The target is sirohydrochlorin cobaltochelatase from Peptococcus, in a sequence that may be one domain of the protein.

Target sequence: MNNTAVVILGHGSRRSEGQVTVTQTADRYRQNHPEYRTAYAFMEFVEPTLPQITAELYEDGIRVFYVVPLFLSMGTHCAKHMPEMIATLRQGYPDAEFLLAPPLGADPLLCTIVEKRVQSLASDRSERGEERHDSDATL

Starting binder, a minibinder: SAEATLRAMAGPLYLFQKKLYLENGETLEDIAEKVFADLDRIYRKKGRTLDRALFQRIFDEIAAAD

Predicted starting complex, target first:
Amino acid sequence: MNNTAVVILGHGSRRSEGQVTVTQTADRYRQNHPEYRTAYAFMEFVEPTLPQITAELYEDGIRVFYVVPLFLSMGTHCAKHMPEMIATLRQGYPDAEFLLAPPLGADPLLCTIVEKRVQSLASDRSERGEERHDSDATL
Amino acid sequence: SAEATLRAMAGPLYLFQKKLYLENGETLEDIAEKVFADLDRIYRKKGRTLDRALFQRIFDEIAAAD
């Protein structure tokens, strides 16, 4: 295992739905990229927190941390809290590197996801139309 | 060193827990126990026991410097 980790960072939510998106994304990335140690963490409300997972990874020998926020946008709390947390980690681990990616909301691939969702809805609508037509014809 | 590594891990854990716990009315002793529990879990995964006396000294130094 090299000394580099990818940390998929969620905002944290009391609702399990938000947690699942983060853990599933981390699991898929880990499967596709075994060259990294892949982990997940949350900013608030849910463990592991970023400091907790950092301590675990550091003790395992990790010295390079790619921190990837799984957010659509940087709300006021994330815009303030995330830089402060990264600065705290850099100060606490001067022999480690912390690299923070921009949030997902800046990525053009989001439009590709929207296109896929529209295609699925359009297919559902055509199927319902075909079933309705077939049902009417069966009379 | 082992002590230097312990100090590196304890600092950010302390600062994060301080913000959360002191805002909620918890004591410095409560924060120390949470930080110890986090680090003890990491040590036990590697088959080691975290020395309580060493931890407490480092924690007290971190908290005093804050």

Structures and outcomes alike are computed rather than measured, so the effects on binding described here are plausible but remain predictions.

The first variant carries two edits, leucine 13 to methionine and lysine 45 to phenylalanine. Leu13, on the binder's first helix, rests against the target's Pro51 and Gln52, while Lys45, on the second helix, forms a salt bridge with the target's Glu56. The pair is expected to be a far weaker binder than the starting design, which stays as the current lead. The model cannot place either new side chain with confidence. Phenylalanine has no charge to offer Glu56, which may contribute, but the two edits come together and neither can be blamed alone.

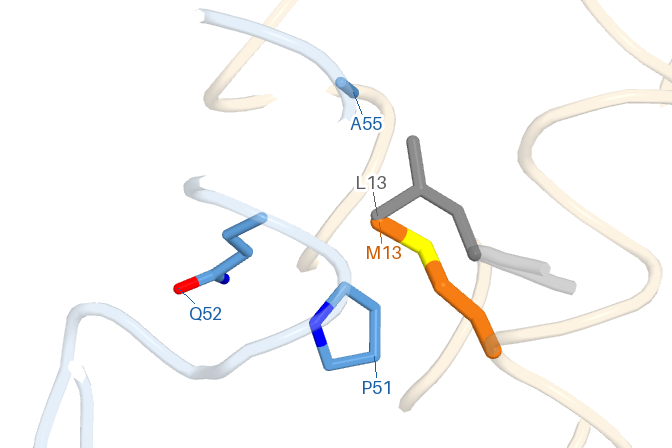
Close-up of leucine 13 to methionine, with the old side chain in gray, the new one in orange and the target's Pro51, Gln52 and Ala55 in blue. In every panel, a dashed line is a polar contact in that particular model; only those that persist from model to model count as bonds in the text.

The next edit is alanine 8 to leucine. Ala8 sits on the first helix, where its small side chain lies against the target's Tyr93. The calculation strongly disfavors the change, and the current lead is unchanged. No reliable placement emerges for Leu8, so there are no new contacts to read. Perhaps leucine's branched, wholly nonpolar bulk suits this spot poorly, though that is only an inference.

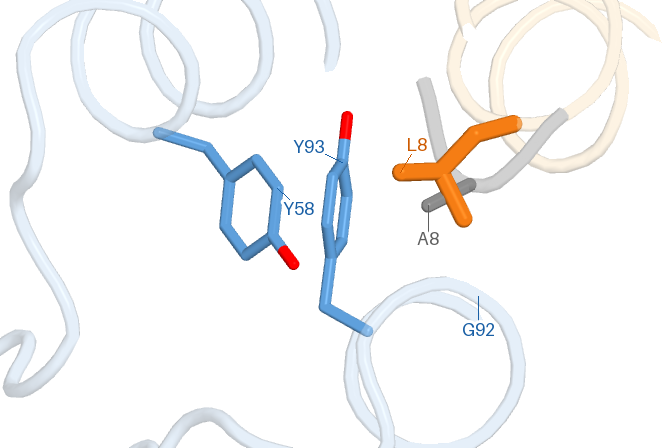
Close-up of alanine 8 to leucine, with the target's Tyr58, Gly92 and Tyr93.

The same position is then given a different side chain: alanine 8 to valine. The residue being replaced still touches only Tyr93 of the target. This variant is expected to be a stronger binder than the current lead, and it takes over that role, so Val8 is carried forward. Val8 keeps the contact with Tyr93 and adds one with the target's Tyr58. A modest gain in nonpolar surface between two aromatic residues is the likely reason.

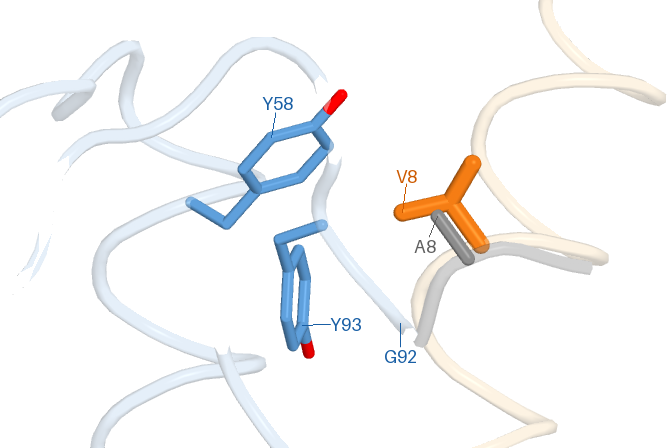
Close-up of alanine 8 to valine, with the target's Tyr58, Gly92 and Tyr93.

Further along the first helix, the edit is leucine 20 to phenylalanine. Leu20 has no lasting contact with the target. The larger ring is expected to reduce affinity, and Leu20 stays. Phe20 only grazes the target's Glu44, and elsewhere the salt bridge between the binder's Lys34 and the target's Glu47 disappears. A nonpolar ring has little to gain from an acidic neighbor, which may be part of the explanation.

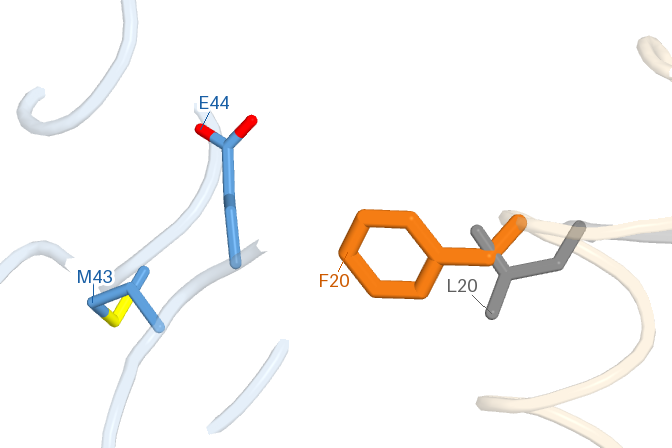
Close-up of leucine 20 to phenylalanine, with the target's Met43 and Glu44.

Attention moves to the second helix with lysine 46 to tyrosine. Lys46 lies against the target's Glu59 and Asp60 and forms a salt bridge with Asp60. The variant is predicted to bind far more weakly than the current lead, which is kept. Tyr46 has no trustworthy position in the model. Tyrosine is normally uncharged, so the likely cost is the loss of a positive charge facing two acids.

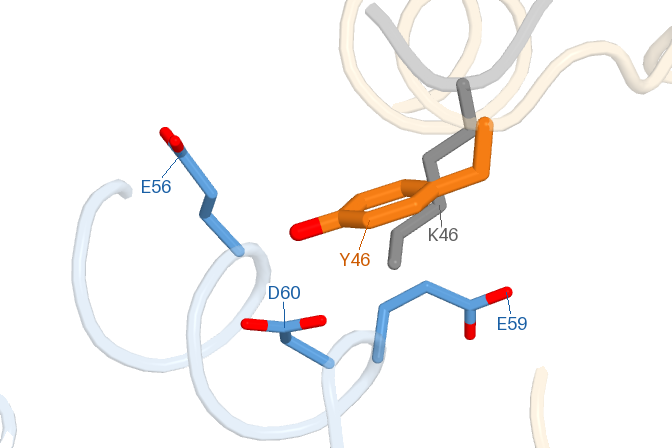
Close-up of lysine 46 to tyrosine, with the target's Glu56, Glu59 and Asp60.

Back on the first helix, the edit is lysine 19 to tyrosine. In the current lead, Lys19 makes a hydrogen bond to the target's His81. The calculation disfavors tyrosine by a wide margin, and Lys19 remains. The new side chain is not placed with any certainty. Losing one hydrogen bond does not obviously explain so large a drop; the loss of positive charge may matter too, but the contacts do not settle it.

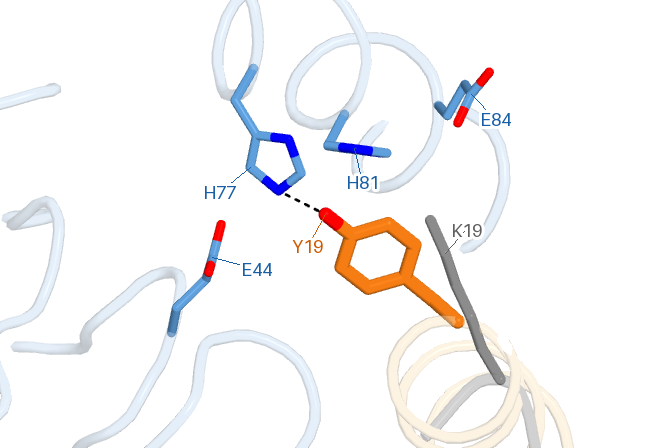
Close-up of lysine 19 to tyrosine, with the target's Glu44, His77, His81 and Glu84.

Another variant combines lysine 46 to leucine with arginine 48 to tyrosine. Lys46 is again the residue facing Glu59 and Asp60, with its salt bridge to Asp60; Arg48, in the loop after the second helix, forms a salt bridge with the target's Glu59. Together the edits are expected to reduce affinity severely, and neither is kept. The model is unsure where both replacements go. Two positive charges vanish from an acidic patch, a probable reason for the joint result, although the share of each edit is unknown.

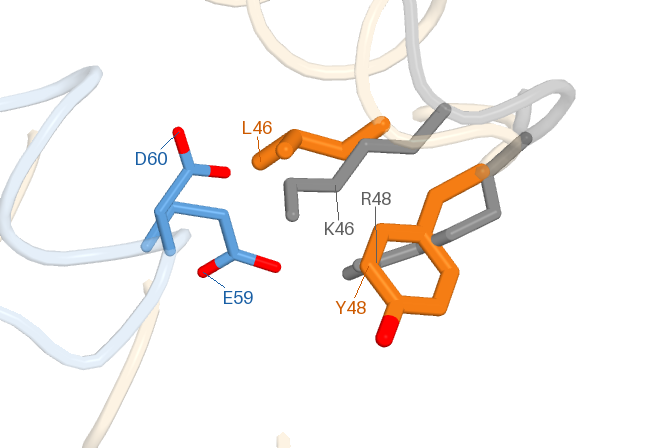
Lysine 46 to leucine and arginine 48 to tyrosine, with the variant laid onto the earlier design's pose and the target's Glu59 and Asp60 drawn.

Lysine 45 to phenylalanine now appears by itself. Lys45 lies along the target's Glu56 and forms a salt bridge with it. Even alone, this edit is expected to give a far weaker binder, so the current lead keeps its lysine. Phe45 cannot be positioned with confidence. The ring offers size but no charge to answer Glu56, which is the simplest inference for the loss.

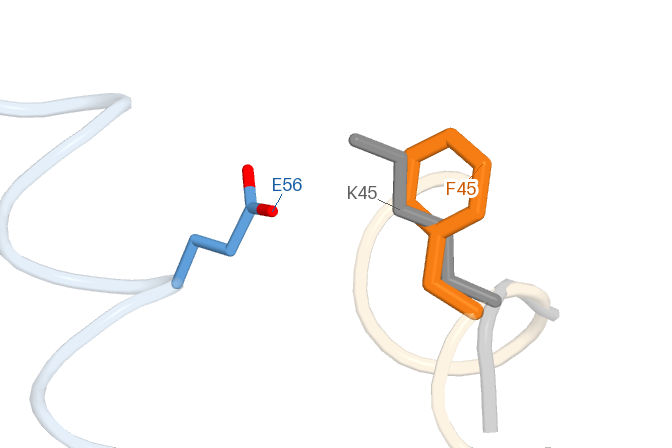
Lysine 45 to phenylalanine, with the variant laid onto the earlier design's pose and the target's Glu56 drawn.

At position 13, the edit is leucine 13 to threonine. Leu13 is in contact with the target's Pro51 and Gln52. Threonine is heavily disfavored by the calculation, and leucine stays. No dependable contacts can be assigned to Thr13. It is smaller and more polar than leucine, so it probably covers this surface less well.

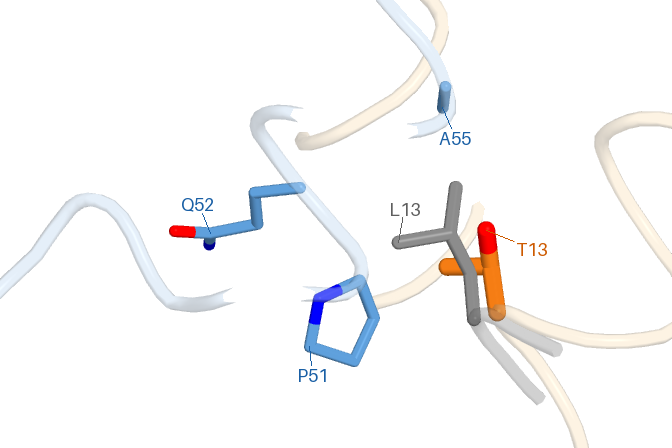
Close-up of leucine 13 to threonine, with the target's Pro51, Gln52 and Ala55.

One residue earlier on the same helix, the edit is proline 12 to valine. Pro12 touches the target's Gly92 and Tyr93. The variant is expected to enhance affinity and becomes the current lead, now carrying Val8 and Val12. Val12 holds the same two neighbors as proline did, so the visible differences lie around it. Leu13 gains Ala55 but loses Gln52; Phe16 gains Thr88 and Leu89 but loses Thr49; and the salt bridge from Lys34 to Glu47 is gone. The improved nonpolar contact of Phe16 with Leu89 may help outweigh that lost bridge.

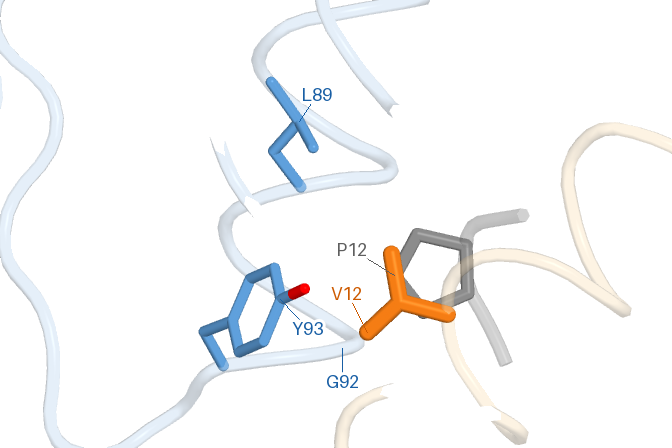
Close-up of proline 12 to valine, with the target's Leu89, Gly92 and Tyr93.

On this new background comes leucine 13 to valine. Leu13 now rests against the target's Pro51 and Ala55. The shorter side chain is predicted to weaken binding greatly, and the edit is dropped. Val13 gets no settled place in the model. Valine is nonpolar like leucine but smaller, so reduced reach across this surface is a reasonable guess.

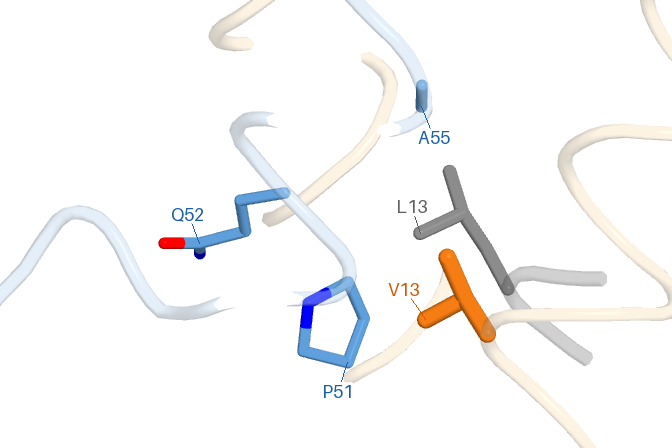
Close-up of leucine 13 to valine, with the target's Pro51, Gln52 and Ala55.

Two edits on the first helix come next: valine 8 to lysine and glutamine 17 to lysine. Val8 lies against the target's Tyr58 and Tyr93, while Gln17 has no steady partner. The pair is favored by the calculation, and the current lead now holds Lys8, Val12 and Lys17. Lys8 keeps both tyrosines, adds a hydrogen bond to Tyr58 and forms a salt bridge with the target's Asp95. Lys17 makes only slight contact with Gln52. Elsewhere, Leu13 exchanges Ala55 for Gln52, Lys46 gains a hydrogen bond to the backbone of Glu59, and Lys19 loses one to Thr88. The new charge pairing with Asp95 is a plausible source of the gain, but the edits are not separated, so the credit remains shared.

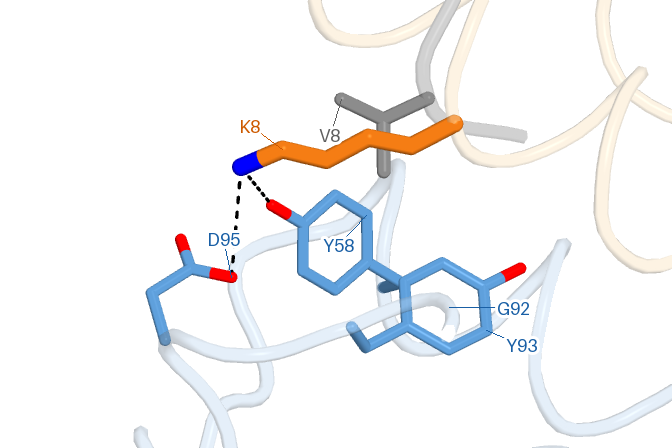
Close-up of valine 8 to lysine, with the target's Tyr58, Gly92, Tyr93 and Asp95.

Position 13 is shortened further with leucine 13 to alanine. Leu13 is once more touching Pro51 and Gln52 of the target. Alanine is expected to make a weaker binder, and the current lead retains leucine. Ala13 keeps no stable contact with the target. Its side chain is probably too small to replace the surface that leucine covers.

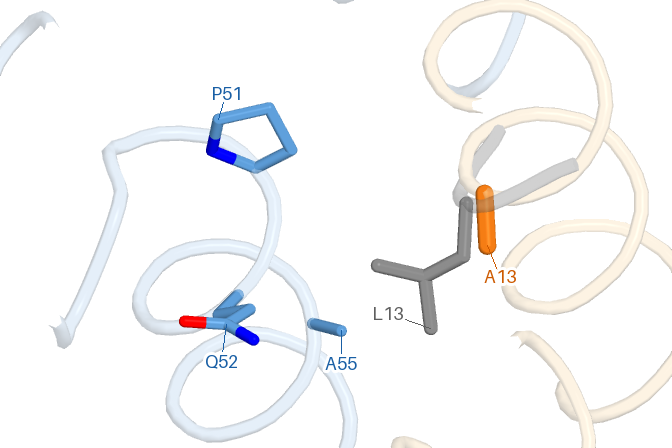
Close-up of leucine 13 to alanine, with the target's Pro51, Gln52 and Ala55.

Lysine 8 to arginine exchanges one positive side chain for another. Lys8 touches Tyr58 and Tyr93, with its hydrogen bond to Tyr58 and salt bridge to Asp95. The predicted affinity is essentially unchanged, so the current lead keeps lysine. Arg8 preserves the hydrogen bond, the salt bridge and the contact with Tyr93, but loses the broader contact with Tyr58. Retaining the charge probably accounts for the near tie.

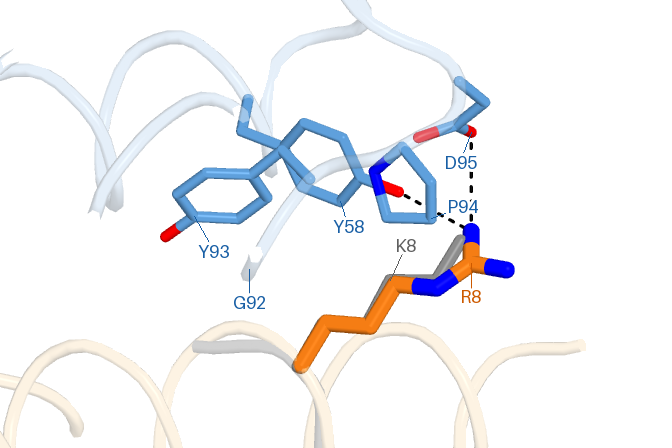
Close-up of lysine 8 to arginine, with the target's Tyr58, Gly92, Tyr93, Pro94 and Asp95.

A paired variant brings methionine 9 to glutamate and valine 12 to leucine. Met9 nestles among the target's Ala55, Glu59 and Tyr93, and Val12 touches Gly92 and Tyr93. This combination is expected to be a much weaker binder, and both original residues stay. Neither new side chain has a believable placement. Putting a negative charge near Glu59 is likely unfavorable, but the effect of leucine 12 cannot be separated from it.

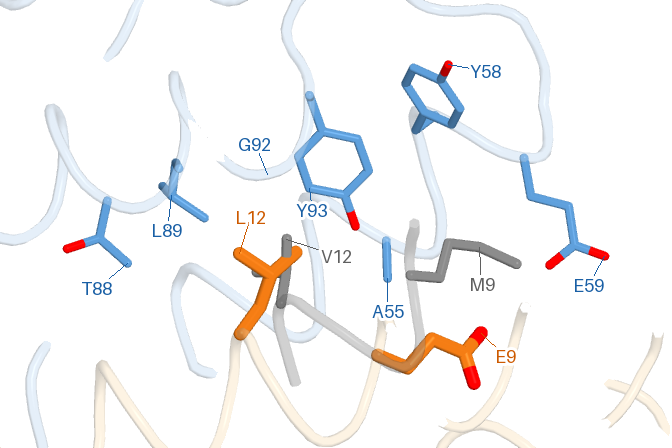
Close-up of methionine 9 to glutamate and valine 12 to leucine, with the target's Ala55, Tyr58, Glu59, Thr88, Leu89, Gly92 and Tyr93.

Lysine 19 to arginine revisits the outer part of the first helix. In the current lead, Lys19 has no steady contact with the target. The calculation sees no meaningful difference, and lysine is kept. Arg19 does form a hydrogen bond to the target's Thr88, yet this brings no clear predicted benefit. The positive charge is the same before and after, which fits the even result.

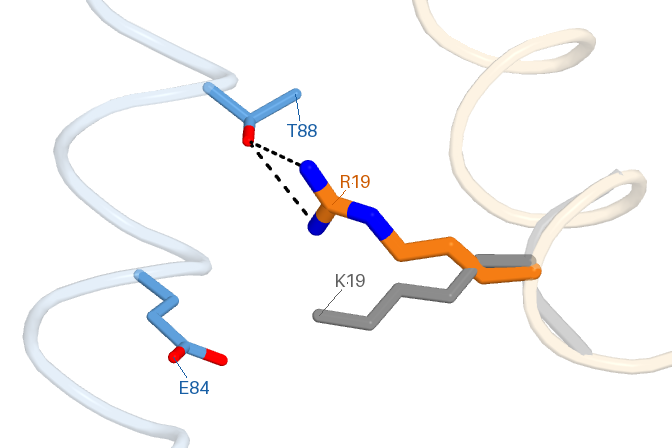
Close-up of lysine 19 to arginine, with the target's Glu84 and Thr88.

The overall best design differs from the start by alanine 8 to lysine, proline 12 to valine and glutamine 17 to lysine, and is expected to be a far stronger binder than the starting design.

Final binder: SAEATLRKMAGVLYLFKKKLYLENGETLEDIAEKVFADLDRIYRKKGRTLDRALFQRIFDEIAAAD

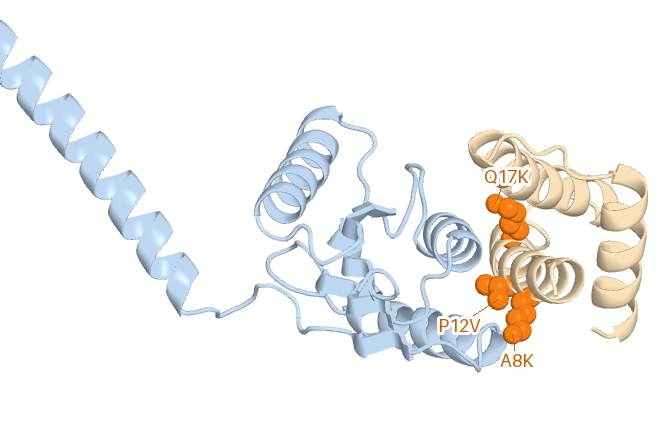
The whole final complex, with the target in pale blue, the binder in pale orange and the side chains that differ from the start as orange spheres.

What this target wants, as far as the predictions show, is a binder with a nonpolar first helix and a positively charged second one. On the first helix, Leu13 covers Pro51 and Gln52, and the predictions favor keeping it: threonine, valine and alanine each lose predicted affinity. Methionine was tried there only alongside a harmful change at position 45, so its own effect is unknown. Phe16, never altered, reaches Pro51, Met85, Thr88 and Leu89 in the final model, which suggests a useful large nonpolar anchor.

Position 8 faces Tyr58 and Tyr93, with Asp95 in reach. Valine is favored over alanine there, while leucine is strongly disfavored. A lysine can pair with Asp95, and arginine does about as well; lysine's advantage over valine is less certain because it arrived with Lys17. At position 12, beside Gly92 and Tyr93, valine is favored over proline. Leucine there remains unresolved because it was paired with glutamate 9, and that pair's poor result is a caution against placing an acid near Glu59.

On the second helix, Lys45 answers Glu56 and Lys46 answers Glu59 and Asp60. The predictions favor keeping both positive charges and avoiding uncharged replacements such as phenylalanine at 45 or tyrosine at 46. Arg48 also pairs with Glu59, but its separate importance is untested. At position 19, either lysine or arginine is acceptable and tyrosine is not, even though the lysine's contacts come and go. At position 20, phenylalanine's extra size brings no predicted advantage over leucine. The general lesson is to match the acids with positive charge, fit nonpolar side chains closely to the surface around Pro51 and Tyr93, and not assume that a larger side chain or an added contact will improve binding.